# Mutating a nanobody against a Nonomuraea acyl carrier protein

The target is an acyl carrier protein from Nonomuraea: MDELTTAVRAAWEQSLNVSVGDDADFFRLGGDSMKAITICAKVEESCQVRPRLRVLFDNPRFDAYVNAVSEIVREKRP

The starting nanobody, numbered sequentially along its chain, is: EVQLVESGGGVVQPGGSLRLSCAASGSTFNVQVMAWYRQAPGKQRELVALIDRRGSTYSADSVKGRFTISRVNAKDTVYLQMNSLRPEDTALYYCYMLRRGRDSYEEYWGQGTLVTVSS

All structures and effects on binding here come from computation, and none from experiment.

## Thr57 to Met and Leu98 to Phe

Versus the starting nanobody, our first working design, this mutant is predicted to bind worse. Originally, Leu98 in CDR3 rests against target Leu53, Arg54 and Phe57, while Thr57 in CDR2 grazes target Met34. The mutant cannot be placed reliably on the target, so its contacts are unknown.

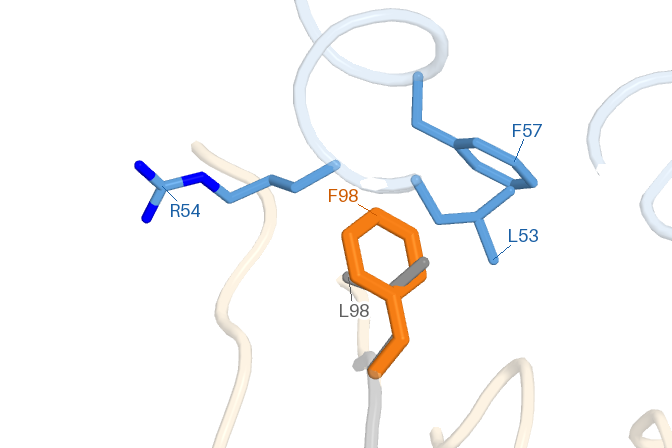
Leu98 to Phe overlaid on the earlier pose, with the old side chain gray, the new one orange, and target Leu53, Arg54 and Phe57 blue. Here and below, any dashes link polar atoms that lie close in one sampled model; a bond that most other predictions lack is treated as absent in the text.

## Val33 to Gly and Arg100 to Thr

With these mutations in place, predicted binding falls. Val33 in CDR1 sits against target Leu53, and Arg100 in CDR3 hardly reaches target Asp58. No dependable complex emerges, though glycine may remove useful nonpolar contact.

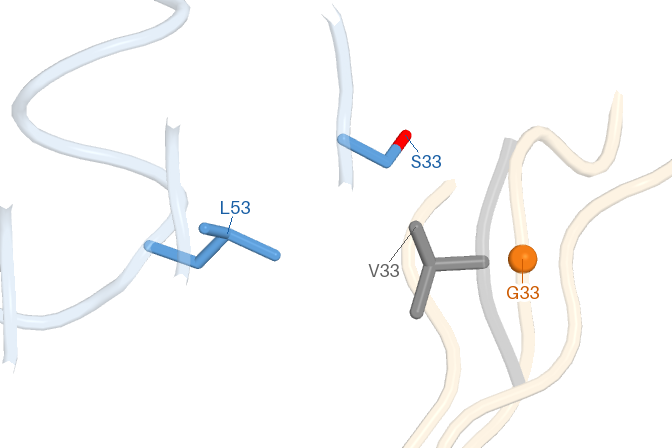
Val33 to Gly overlaid on the earlier pose, beside target Ser33 and Leu53.

## Leu50 to Ile, Ser56 to Ile and Leu98 to Asp

Modelled binding after these changes is worse than that of the working design. In CDR2, Leu50 meets target Ile37 and Ser56 skims target Met34. The mutant's placement is uncertain, but burying a charged aspartate where Leu98 meets nonpolar side chains could be costly.

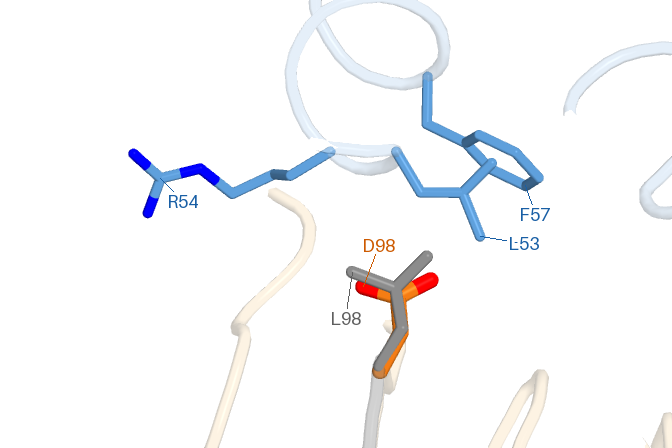
Leu98 to Asp superimposed on the earlier pose, with target Leu53, Arg54 and Phe57.

## Ser56 to Gly and Leu98 to Phe

The expected effect of this pair on affinity is detrimental. Ser56 has little contact to lose, whereas Leu98 is well engaged, so the bulky ring is a suspect. Without a trustworthy structure or a single mutant, that remains a guess.

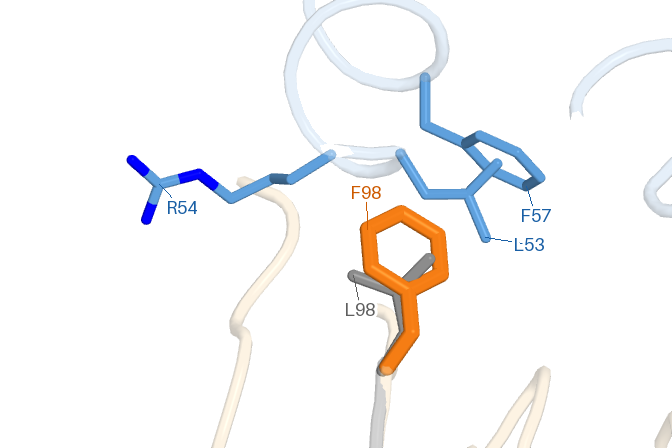
Leu98 to Phe laid over the earlier pose, near target Leu53, Arg54 and Phe57.

## Gln32 to Glu and Tyr58 to Phe

After these mutations, the nanobody is predicted to bind tighter. In CDR1, Gln32 only brushes target Ser33, but Glu32 lies against target Phe57. In CDR2, Phe58 keeps tyrosine's contact with target Ile37 and gives up target Met34, which nanobody Ser56 now engages. Either change could be responsible, and both enter the working design.

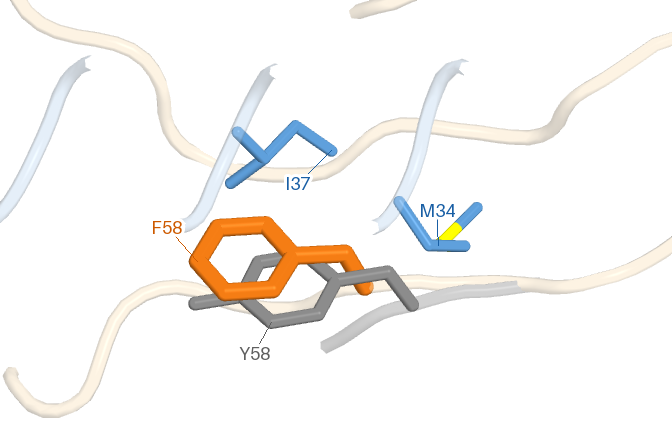
Tyr58 to Phe beside target Met34 and Ile37.

## Ser104 to Arg and Glu107 to Asp

Versus the working design, this CDR3 mutant is computed to bind better. Glu107 forms a salt bridge with target Arg52 and leans on target Arg54, while the shorter Asp107 pairs with both arginines. That plausibly explains the gain, since nanobody position 104 scarcely reaches target Asp58 before or after. Both mutations are kept.

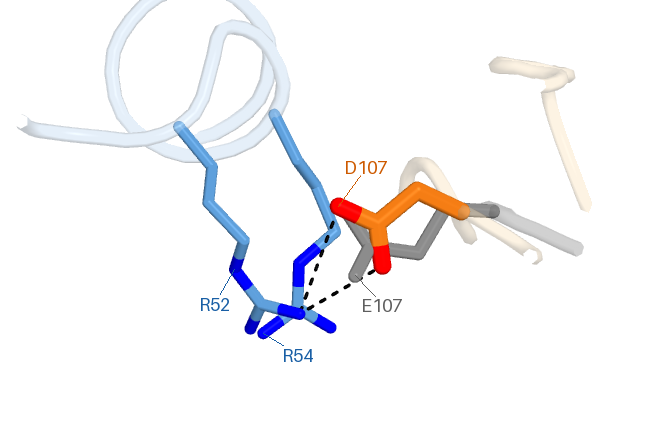
Glu107 to Asp with target Arg52 and Arg54.

## Arg54 to Val and Leu98 to Thr

With this pair in place, predicted binding falls sharply. The nanobody's own Arg54, in CDR2, just reaches target Asp32, while Leu98 contacts target Arg54 and Phe57. The mutant finds no convincing fit. Small, polar threonine may cover that surface poorly, though the lost charge could also matter.

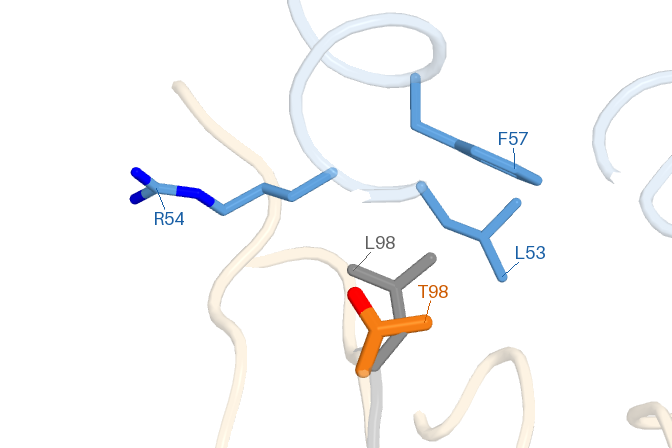
Leu98 to Thr overlaid on the earlier pose, with target Leu53, Arg54 and Phe57.

## Val33 to Phe

Modelled binding after Val33 to Phe is better than that of the working design. Valine by now only grazes target Ser33 and Leu53, whereas the larger ring settles against target Leu53 and Phe57. Nanobody Tyr105 also gains a backbone hydrogen bond to target Arg54. These gains apparently outweigh the contacts that framework Gln44 and Arg45 lose with target Arg50, and Phe33 is carried forward.

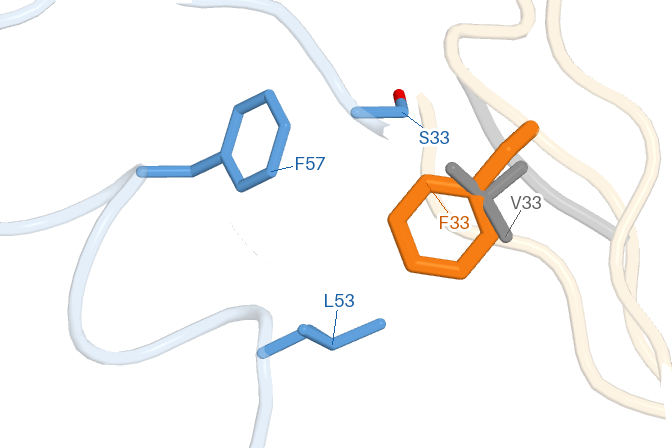
Val33 to Phe among target Ser33, Leu53 and Phe57.

## Leu98 to Glu and Tyr105 to Ile

The expected effect on affinity is strongly detrimental. Both original CDR3 residues touch target Phe57, and Tyr105 adds target Phe27 and its backbone bond to target Arg54. The mutant's contacts cannot be assigned, so the new charge, the missing ring or both could be at fault.

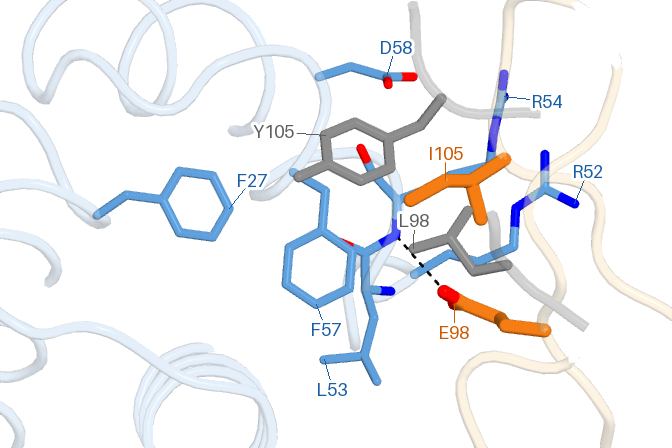
Tyr105 to Ile and Leu98 to Glu with target Phe27, Arg52, Leu53, Arg54, Phe57 and Asp58.

## Glu32 to Tyr, Asp103 to Gly and Asp107 to Glu

After these mutations, the nanobody is predicted to bind far more loosely. Glu32 meets target Phe57, Asp107 bridges target Arg52 and Arg54, and Asp103 in CDR3 has no lasting partner. No reliable structure explains the drop, although the longer Glu107 previously bridged only target Arg52.

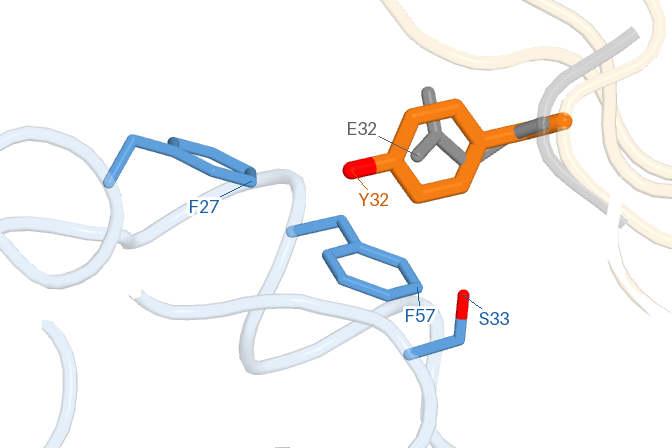
Glu32 to Tyr near target Phe27, Ser33 and Phe57.

## Phe29 to Ser, Thr57 to Ile and Tyr105 to Met

Versus the working design, this mutant is predicted to bind better. Met105 gives up tyrosine's contact with target Phe27, keeps target Phe57 and the bond to target Arg54, and adds packing and a backbone hydrogen bond with target Asp58. The flexible side chain may let CDR3 settle closer.

Nanobody position 29 in CDR1 still makes no steady contact, and position 57 still skims target Met34, but either could help indirectly. All three mutations join the working design.

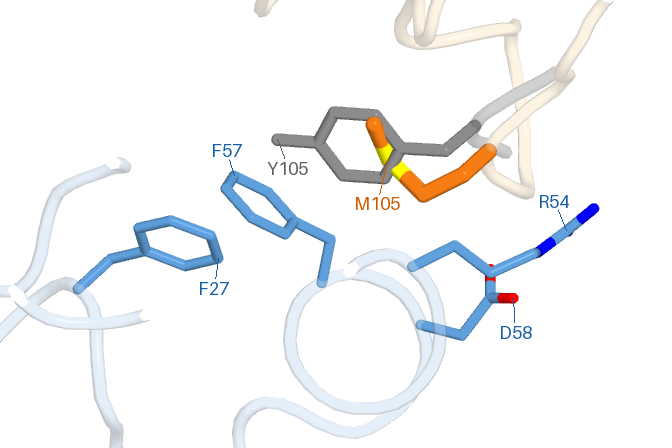
Tyr105 to Met with target Phe27, Arg54, Phe57 and Asp58.

## Ser56 to Gly and Asp107 to Phe

With these changes in place, computed binding falls steeply. The mutant's orientation is unresolved, but phenylalanine cannot replace Asp107's salt bridges to target Arg52 and Arg54. Glycine also removes a side chain beside target Met34.

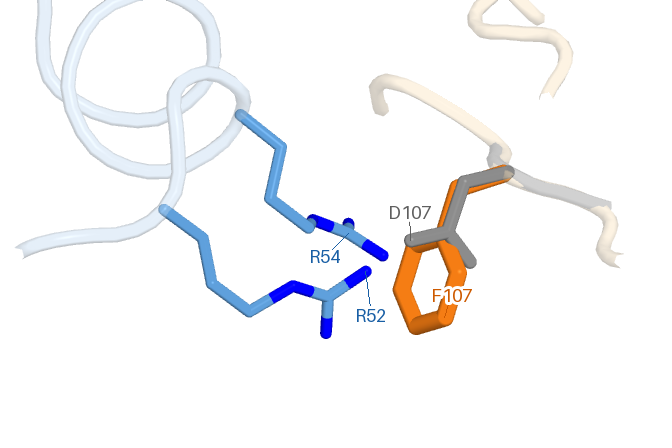
Asp107 to Phe superimposed on the earlier pose, beside target Arg52 and Arg54.

## Phe33 to Ser and Leu98 to Met

Predicted binding after this pair is far worse than that of the working design. Met98 keeps leucine's contacts with target Arg54 and Phe57, but the new serine loses the ring's hold on target Leu53 and Phe57, making it the likelier cause. Nanobody Glu32 and Asp52 also lose packing, and Met105 loses its hydrogen bond to target Asp58.

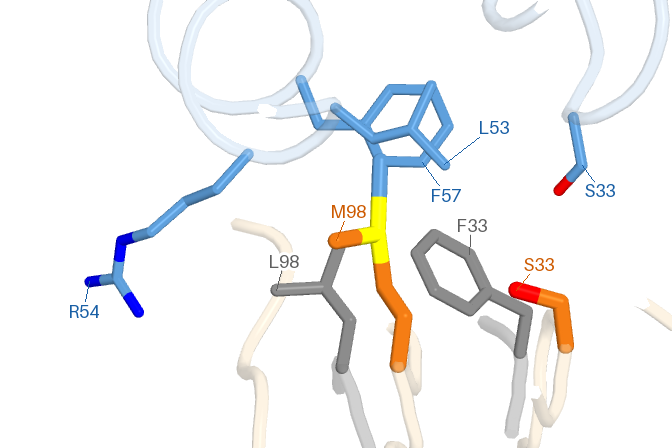
Leu98 to Met and Phe33 to Ser with target Ser33, Leu53, Arg54 and Phe57.

## Phe33 to Tyr and Leu98 to Phe

The expected effect on affinity is a large loss. Tyr33 retains target Leu53 but not Phe57, while Phe98 touches the same residues as leucine. Nanobody Met105 loses its bond to target Asp58, and Asp107 its packing against target Arg54. Two enlarged side chains may crowd this patch.

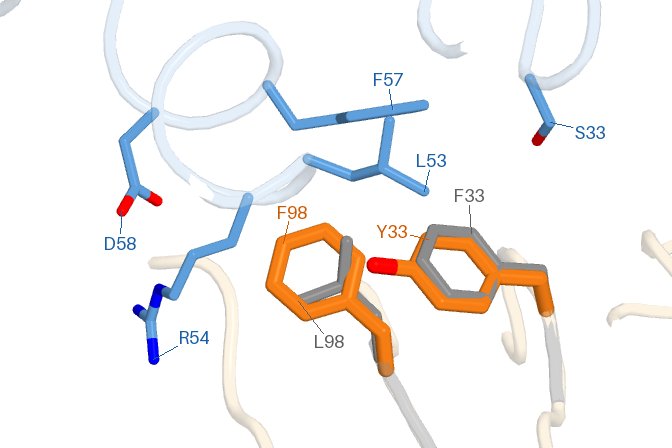
Phe33 to Tyr and Leu98 to Phe with target Ser33, Leu53, Arg54, Phe57 and Asp58.

## Glu32 to Tyr

After Glu32 to Tyr alone, the nanobody is expected to bind more loosely. Tyrosine keeps target Phe57 and even adds target Phe27, while a salt bridge between nanobody Arg54 and target Asp32 disappears. The extra aromatic contact brings no net benefit, and the contacts do not settle why.

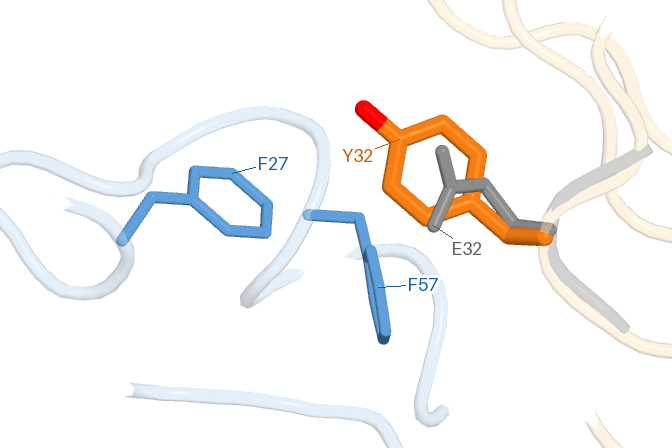
Glu32 to Tyr beside target Phe27 and Phe57.

## Arg104 to Ser

Versus the working design, Arg104 to Ser is predicted to bind about equally well. Either residue only brushes target Asp58, suggesting that Asp107 drove the earlier joint gain. The bridge from nanobody Arg54 to target Asp32 vanishes here too, so it seems dispensable. The working design keeps Arg104.

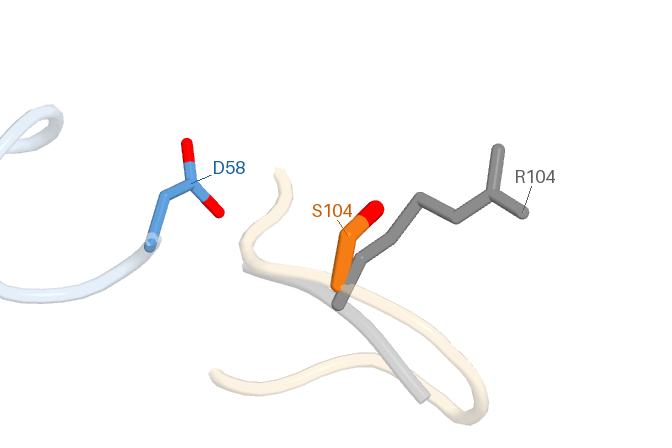
Arg104 to Ser near target Asp58.

## Phe58 to Leu

With Phe58 to Leu in place, predicted binding falls a long way. Phe58 now spans target Met34 and Ile37, and the mutant yields no credible complex. Leucine is also nonpolar, so the ring's size and flat shape probably matter.

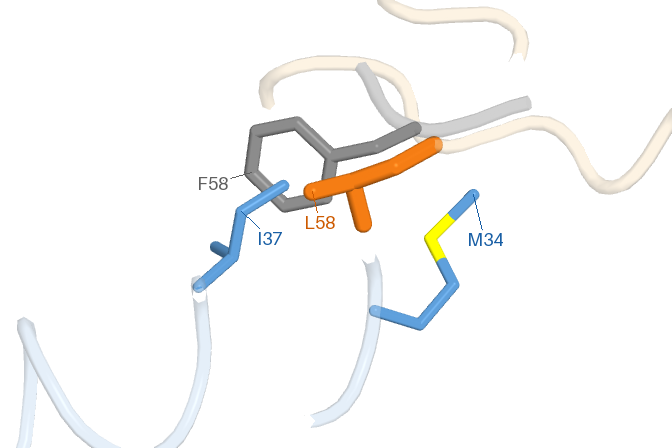
Phe58 to Leu with target Met34 and Ile37.

## What this target wants from a binder

The best design carries Phe29 to Ser, Gln32 to Glu, Val33 to Phe, Thr57 to Ile, Tyr58 to Phe, Ser104 to Arg, Tyr105 to Met and Glu107 to Asp. It has a confidently modelled interface and is predicted to bind far better than the starting nanobody.

Its sequence is: EVQLVESGGGVVQPGGSLRLSCAASGSTSNVEFMAWYRQAPGKQRELVALIDRRGSIFSADSVKGRFTISRVNAKDTVYLQMNSLRPEDTALYYCYMLRRGRDRMEDYWGQGTLVTVSS

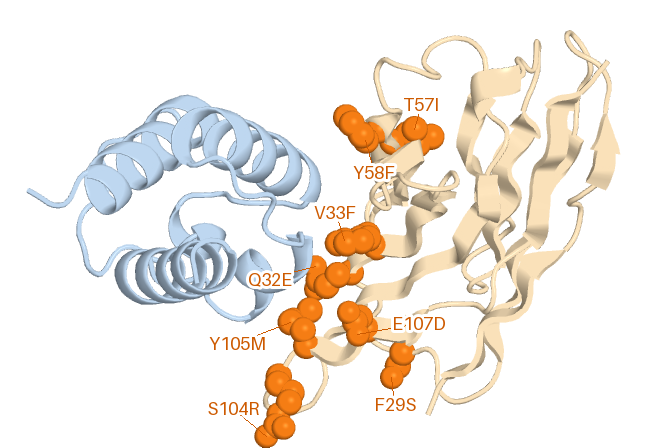
The final complex, with the target pale blue, the nanobody pale orange and its mutated side chains as orange spheres.

The predictions favor close-fitting nonpolar cover for two helical patches. Target Leu53 and Phe57 take the nanobody's Phe33, with Glu32, Leu98 and Met105 also gathering around the target's ring. Target Met34 and Ile37 take nanobody Phe58, supported by Leu47, Leu50, Asp52 and Ser56.

Among polar contacts, they favor a short acid at nanobody position 107 to pair with target Arg52 and Arg54, and backbone hydrogen bonds from position 105 to target Arg54 and Asp58.

On the nanobody, they argue against leucine at 58 and tyrosine at 32, each tested alone. Evidence from combined mutations also discourages tiny residues or tyrosine at 33 and the loss of Asp107. Every mutant that replaces Leu98 is predicted to bind worse, and although each carries another change, leucine is the safest choice there.